A nanobody against a bacterial RNase A-like domain

The surface this nanobody covered was rich in positive charge. It lay on an RNase A-like domain-containing protein from Enterobacterales, where several strands, a helix and nearby loops presented arginines and a lysine among less polar side chains. The structures here were computed, and each outcome reflects a prediction about the interface rather than a measured affinity.

Here is the target sequence: MARHIGQTDEQMIARLGVPKAPARASTFYNIRHAELLISDALSVKGHQIESALKYMQPGSRLRLDHRFNISTGRYIDKGTTSFKKSFGLRVIIEAKKLGDKTYYIVTAYPVP

And here is the starting nanobody: QVKLEESGGGLVQAGGSLRLSCAASERSVIKMNTAWFRQAPGAEREFVAVIRRRGNSTYYADSVKGRFTISRDNAKVTVYLQMNNLKREDTAVYFCAVNDDDDVDYDDDDFYYWGQGTQVTVSS

Computed backbone of the complex, before any changes:
């Protein structure tokens, strides 16, 4: 998750410039914003998460996508020169031991 | 829901070859990044190779570069790992994994649909 928090333009461009590069680099503005956005999204999706965890094996993962009315961060696509504002959030969670419907966050990042 | 099934593992002598297959339940997988990872006993799971969702570009870990080839057959919705000149150090459980995201470094944490794994054992 650290590669998606408070990253500078130079850090994101460098991440796109290596052979194993992603097709897009994105960042939350800072850790406080990231925590607030993730907390809000998980709260709103509480019923969806509980329903999914009911049938998930421990160690399996779930992708959660959520849209906001405010910017979640900024991103740049590989092969372009313009940074853009994002309004989406992706959170990946992983089911813990069966029987208590708990999970932990594997990663999260802004998406367009 | 995406299901992945690895096959083609087994016991092989050093210097030999195996071809692993990762068959997917959904055609949507042909538009995803597909990677192979492996885990030796007592070790952390490590990246082996990826074939990217866009352009079918590939990337290999240094330890397998030049010996392993990843490829995709869209008609069969299957990704292959051709493993040549196998070494004892290649002994591991091999997993395929996919994601449909553009902002990934192809680390373990970036993948959320995983197969159950297939054992590859390289004997001397």
């Amino acid at each position: 998750m650290a590669r998606h928090i408070g990253q500078t333009d130079e850090q994101m461009i460098a991440r796109l410039g290596v052979p194993k590069a992603p097709a897009r680099a994105s960042t939350f503005y800072n850790i406080r914003h990231a925590e607030l956005l993730i907390s809000d999204a998980l709260s709103v999706k509480g019923h969806q998460i509980e329903s999914a965890l009911k049938y998930m094996q421990p160690g399996s993962r779930l992708r959660l996508d959520h849209r906001f009315n405010i910017s979640t961060g900024r991103y740049i696509d590989k092969g372009t020169t313009s940074f853009k504002k994002s309004f989406g959030l992706r959170v990946i969670i992983e089911a813990k031991k069966l029987g208590d419907k708990t999970y932990y966050i594997v990663t999260a990042y802004p998406v367009p | 829901q995406v299901k992945l099934e690895e096959s083609g593992g087994g016991l092989v002598q050093a210097g030999g070859s195996l071809r692993l297959s990762c068959a997917a339940s959904e055609r949507s997988v042909i538009k995803m990044n597909t990677a192979w990872f492996r885990q030796a006993p007592g070790a952390e799971r490590e990246f082996v190779a990826v074939i990217r969702r866009r352009g079918n570009s590939t990337y290999y870990a240094d330890s397998v570069k030049g010996r392993f080839t990843i490829s995709r057959d869209n008609a069969k919705v299957t990704v292959y790992l051709q493993m040549n000149n196998l070494k004892r150090e290649d002994t591991a459980v091999y997993f395929c994994a996919v994601n449909d995201d553009d902002d990934v470094d192809y680390d373990d944490d970036d993948f959320y649909y995983w197969g159950q794994g297939t054992q590859v054992t390289v004997s001397s």

Numbering runs sequentially along each chain, not by an antibody scheme. The nanobody's CDR3 laid a run of aspartates across the target's Arg3, Arg15, Lys20, Arg24, Arg61, Arg63 and Arg90, while CDR2 and the framework met the target loop at Pro19 and Lys20. Every mutation was on the binder, and each mutant was compared with the parent sequence, meaning the best design up to that point.

We begin with Asp110→Glu in CDR3, where the aspartate formed a salt bridge with the target's Arg3. When this mutation was applied, predicted binding went down sharply. The mutant could not be placed on the target with confidence. Glutamate keeps the charge but reaches one carbon farther, so the geometry of this side chain probably mattered as well as its charge.

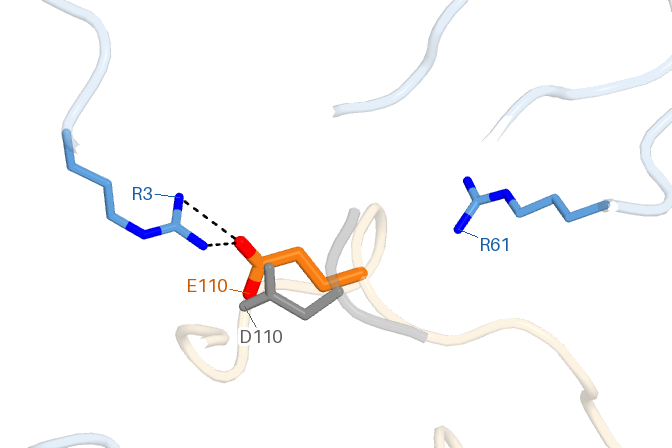
Asp110→Glu near target Arg3 and Arg61, with the old side chain gray, the new one orange and target residues blue. Here and below, any dashes link polar atoms that lie close in one sampled model; only those that persist from model to model count as bonds in the text.

Asp103→Thr changed a well-connected CDR3 residue. The aspartate paired with the target's Arg15, hydrogen-bonded to the side chain and backbone of Ser26, and rested against Arg24, Ala25 and Tyr109. Think of this one as a predicted downgrade. Threonine hydrogen-bonded to Arg24 and, through its backbone, to Arg15, and still lay against Arg24, Ser26 and Tyr109, which binder Val104 now joined. But the Arg15 salt bridge was gone, as were those from binder Asp101 and Asp102 to Arg24. Neutral contacts apparently could not replace a well-placed carboxylate.

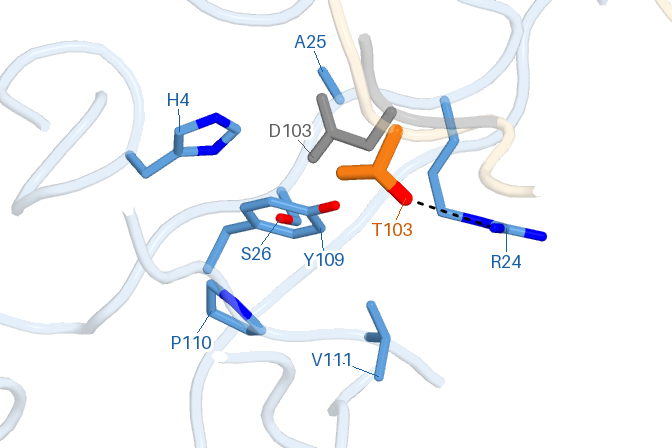
Asp103→Thr with the target's Arg24, Ala25, Ser26 and Tyr109.

In CDR2, Tyr59→Phe removed the hydroxyl from a ring that lay against the target's Pro19 and Lys20. In this mutant, the modelled interaction was preserved. Phenylalanine touched the same residues, suggesting that the ring did the work. With no clear gain, the parent sequence kept its tyrosine.

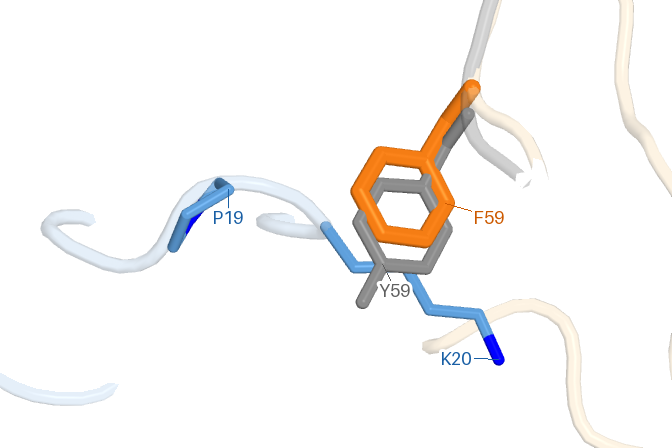
Tyr59→Phe beside target Pro19 and Lys20.

Tyr112→Ala cut back a CDR3 ring that pressed against the target's Arg61, Arg63 and Ile92. With this mutation applied, predicted binding went up. Alanine kept only the Ile92 contact, and binder Asp101 lost its salt bridge to Arg90, so the contacts alone did not explain the gain. Perhaps the ring had crowded the arginines. Ala112 entered the parent sequence.

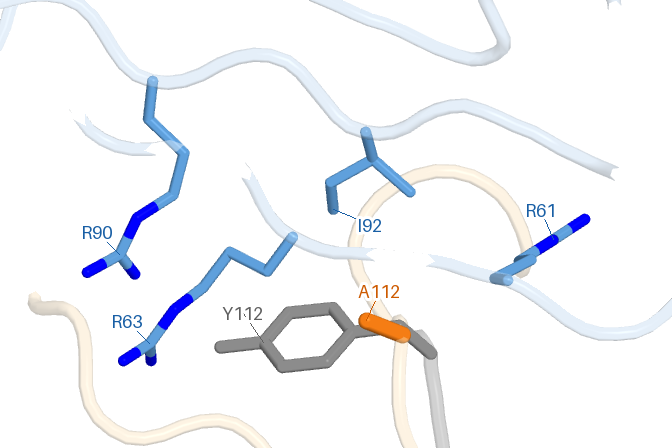
Tyr112→Ala among the target's Arg61, Arg63, Arg90 and Ile92.

Asn99→Leu altered a CDR3 residue that only grazed the target's Arg90 and Tyr109. Think of it as a large downgrade to computed binding. No reliable complex emerged. So light a contact hardly explains the loss; the polar asparagine may have supported the shape of CDR3 in a way leucine could not.

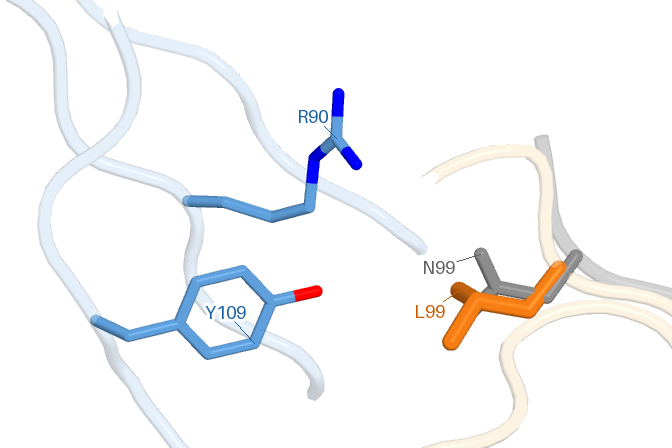
Asn99→Leu near target Arg90 and Tyr109.

Phe111→Glu added another acid to CDR3, at a residue whose backbone hydrogen-bonded to the target's Arg61. In this mutant, the predicted interaction was greatly weakened, and the binding arrangement became uncertain. Glutamate could in principle make the same backbone bond, so the ring may have been bracing the loop, or the new charge may have been repelled by neighbouring aspartates.

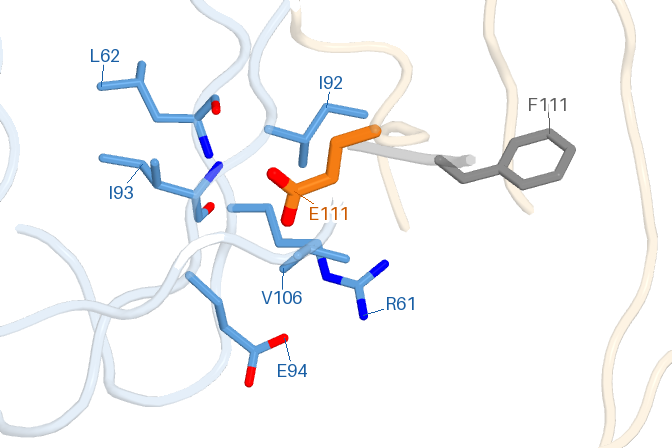
Phe111→Glu, laid onto the earlier design's pose, with target residues including Arg61, Ile92 and Val106.

Arg52→Leu replaced a CDR2 side chain that hydrogen-bonded to the backbone of the target's Pro19. When it was applied, predicted binding fell steeply. Leucine found no consistent partner. Elsewhere, binder Asp107 lost its salt bridge to Lys20, while Asp101 regained Arg90 and framework Arg45 no longer sat close to the like-charged Arg61. Those compensations were evidently too small. The arginine's long reach and hydrogen bond probably secured this edge of the interface.

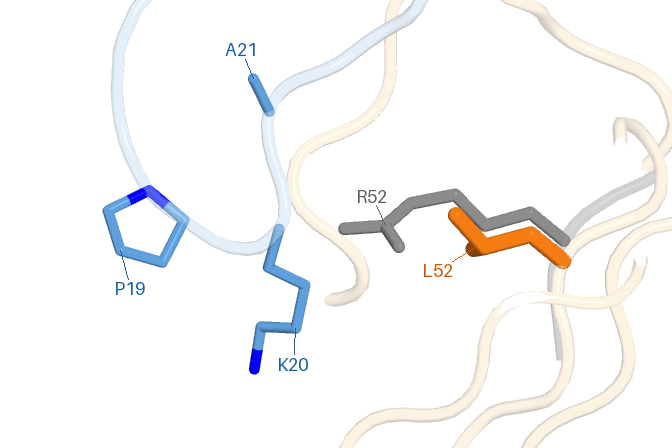
Arg52→Leu beside the target's Pro19, Lys20 and Ala21.

Ala112→Gly removed the methyl group from the residue resting on the target's Ile92. Think of this as a severe downgrade in the prediction, with no dependable placement of the binder. Glycine gives up a nonpolar contact and loosens the backbone. Although alanine had outperformed tyrosine, the position seemed to need some side chain.

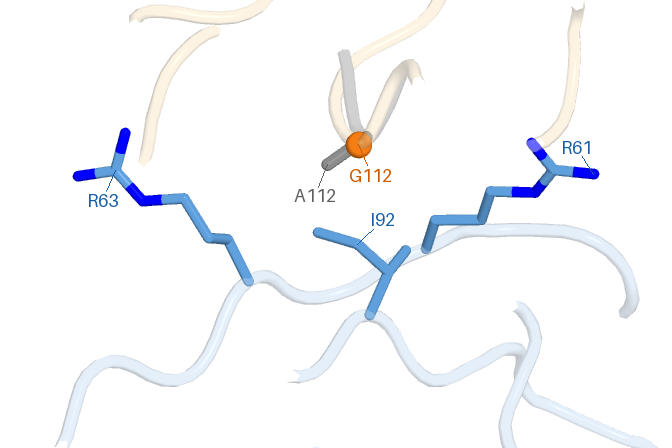
Ala112→Gly with target Arg61, Arg63 and Ile92.

Asp101→Arg reversed a charge in CDR3. The aspartate formed a salt bridge with the target's Arg24, lay against Arg90 and Tyr109, and hydrogen-bonded to that tyrosine. In this mutant, the computed interaction was much weaker, and no convincing complex was found. A bulky positive side chain between the target's arginines most likely turned attraction into repulsion.

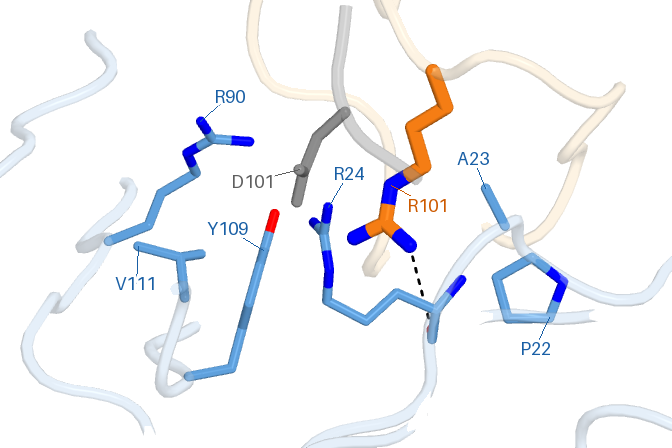
Asp101→Arg with target residues including Arg24, Arg90 and Tyr109.

Asp109→Asn neutralized a CDR3 aspartate that sat against the target's Val106. Once it was applied, predicted binding went up. Asparagine kept the same contact. The aspartate had made no salt bridge, so a neutral group of similar size may have been easier to tuck against a valine, and may have eased repulsion within the acidic loop. Asn109 was carried forward.

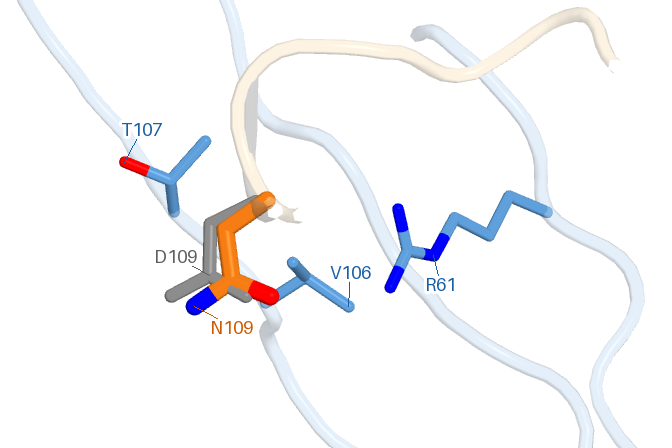
Asp109→Asn near the target's Arg61, Val106 and Thr107.

Val104→Thr put a hydroxyl on a CDR3 residue that merely brushed the target's Arg3, Arg15, Pro22 and Tyr109. Think of it as an upgrade to modelled binding. Threonine still skimmed Arg3, Arg15 and Pro22, but the changes were mostly around it. Binder Asp101 switched its salt bridge from Arg24 to Arg90, Asp102 was no longer close to the target's like-charged Asp77, and Asp103 stopped resting on Tyr109. The gain may have come from this resettling, or from a polar residue better suiting charged surroundings. Thr104 joined the parent sequence.

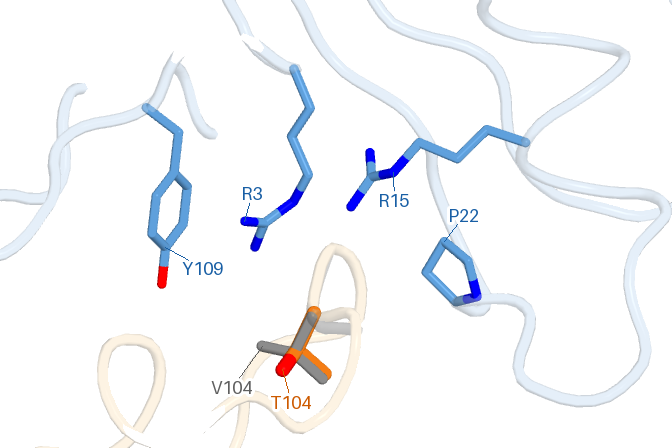
Val104→Thr with target Arg3, Arg15, Pro22 and Tyr109.

Asn109→Trp enlarged a residue that touched the target's Val106 and, in the current parent sequence, also hydrogen-bonded to Arg61. In this mutant, the predicted interaction was weakened drastically. Tryptophan made a backbone hydrogen bond to Arg61 but lost the Val106 contact. The site apparently accommodated a compact side chain, preferably neutral, far better than a large ring.

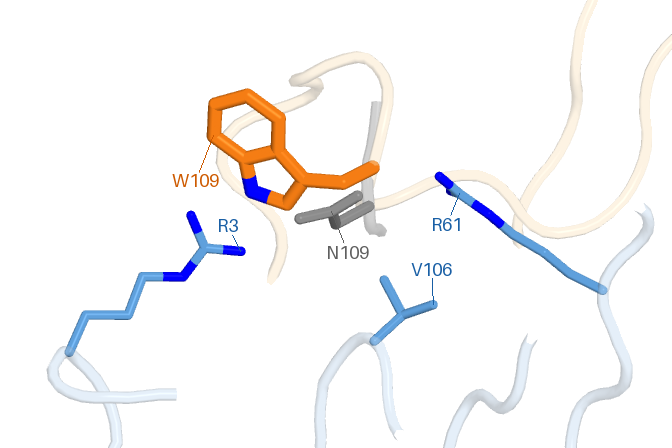
Asn109→Trp near the target's Arg3, Arg61 and Val106.

Asp103→Trp revisited the aspartate that now paired with the target's Arg15, hydrogen-bonded to His4 and Ser26, and lay against Arg24 and Ala25. With this mutation, expected binding dropped a long way, and the binder had no well-defined position. Like threonine, tryptophan removed the charge, and its bulk probably made matters worse in a closely fitted polar site.

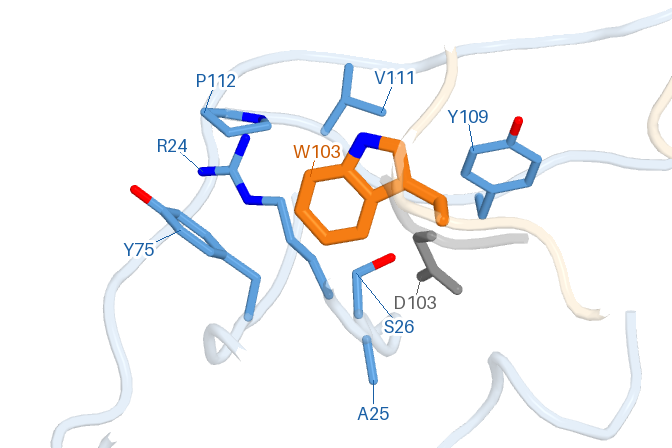
Asp103→Trp with target residues including Arg24, Ala25, Ser26 and Tyr109.

Arg54→Tyr changed a CDR2 residue that had only glancing contact with the target's Ala23. Think of it as neutral for predicted binding. The ring settled against Ala23, while binder Asp107 lost its salt bridge to Lys20. These effects may have cancelled, or both may have been minor. The parent sequence kept Arg54.

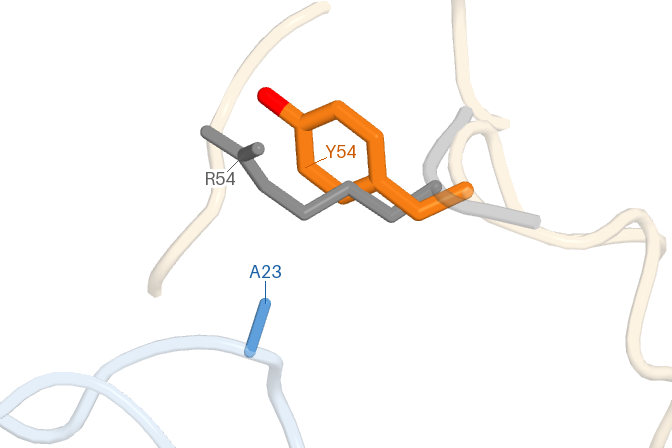
Arg54→Tyr beside target Ala23.

Ala112→Tyr restored the original ring where alanine touched the target's Ile92, now with Asn109 and Thr104 present in the binder. In this mutant, the modelled interaction was weakened. Tyrosine again met Arg61, Arg63 and Ile92, but binder Asn109 lost its hydrogen bond to Arg61. Alanine was thus preferred in both backgrounds, consistent with the ring getting in the way despite touching more of the target.

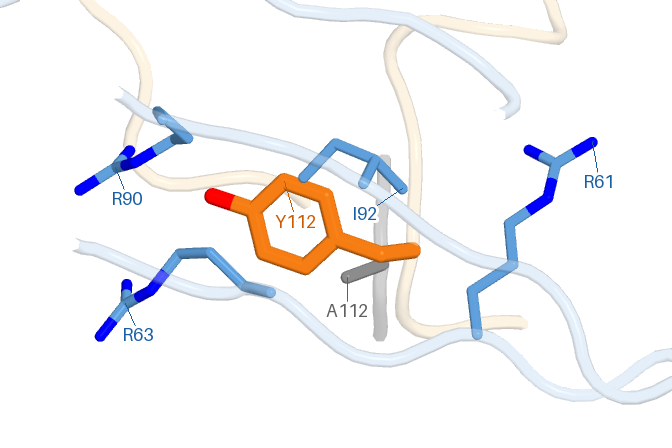
Ala112→Tyr among the target's Arg61, Arg63, Arg90 and Ile92.

Asp110→Ser shortened and neutralized the aspartate paired with the target's Arg3. When it was applied, predicted binding went down. Serine only grazed Ile92, and the Arg3 salt bridge disappeared, along with the links from binder Asp107 to Lys20 and Asn109 to Arg61. Since glutamate had fared even worse in the starting background, this position seemed to need both a negative charge and a short reach.

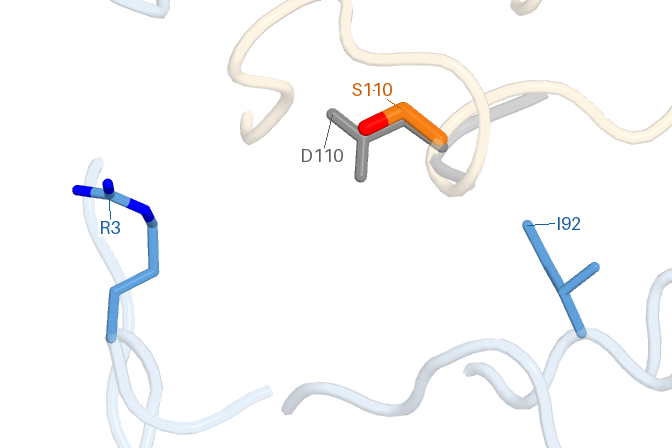
Asp110→Ser with target Arg3 and Ile92.

The best design overall carried Val104→Thr + Asp109→Asn + Tyr112→Ala. It was predicted to bind far better than the starting nanobody, with a confidently modelled interface.

Here is its sequence: QVKLEESGGGLVQAGGSLRLSCAASERSVIKMNTAWFRQAPGAEREFVAVIRRRGNSTYYADSVKGRFTISRDNAKVTVYLQMNNLKREDTAVYFCAVNDDDDTDYDDNDFAYWGQGTQVTVSS

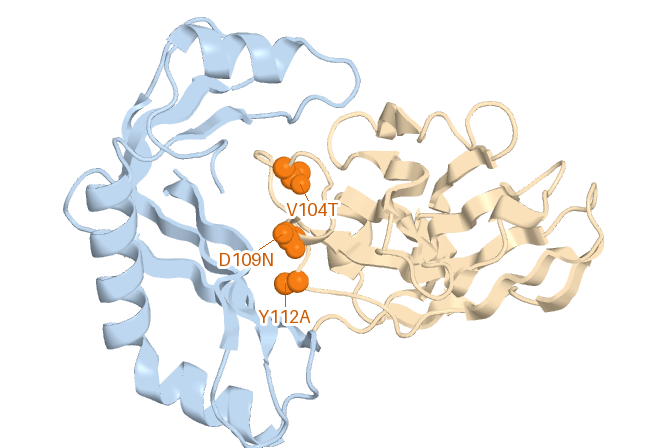
The whole final complex, with the target pale blue, the binder pale orange and side chains that differ from the start as orange spheres.

So what did this target want? The predictions favored an acidic CDR3 with precisely placed charges: binder Asp101 at the target's Arg90 and Tyr109, Asp103 at Arg15, His4 and Ser26, and Asp110 at Arg3. Binder Asp100, Asp102, Asp105, Asp107 and Asp108 also formed salt bridges, though they were never mutated. Between the charges, the predictions preferred modest neutral side chains on the binder: threonine at 104, asparagine at 109 against target Val106 and Arg61, and alanine at 112 against target Ile92.

They also favored keeping binder Arg52 for its hydrogen bond to the target's Pro19, and keeping Asn99 and Phe111, possibly for loop shape. Binder position 59 accepted tyrosine or phenylalanine, and 54 accepted arginine or tyrosine. They argued against large rings at binder positions 103, 109 and 112, glycine at 112, a positive charge at 101, and glutamate at 110 or 111. Even on this basic surface, negative charge seemed most useful where it could reach a partner.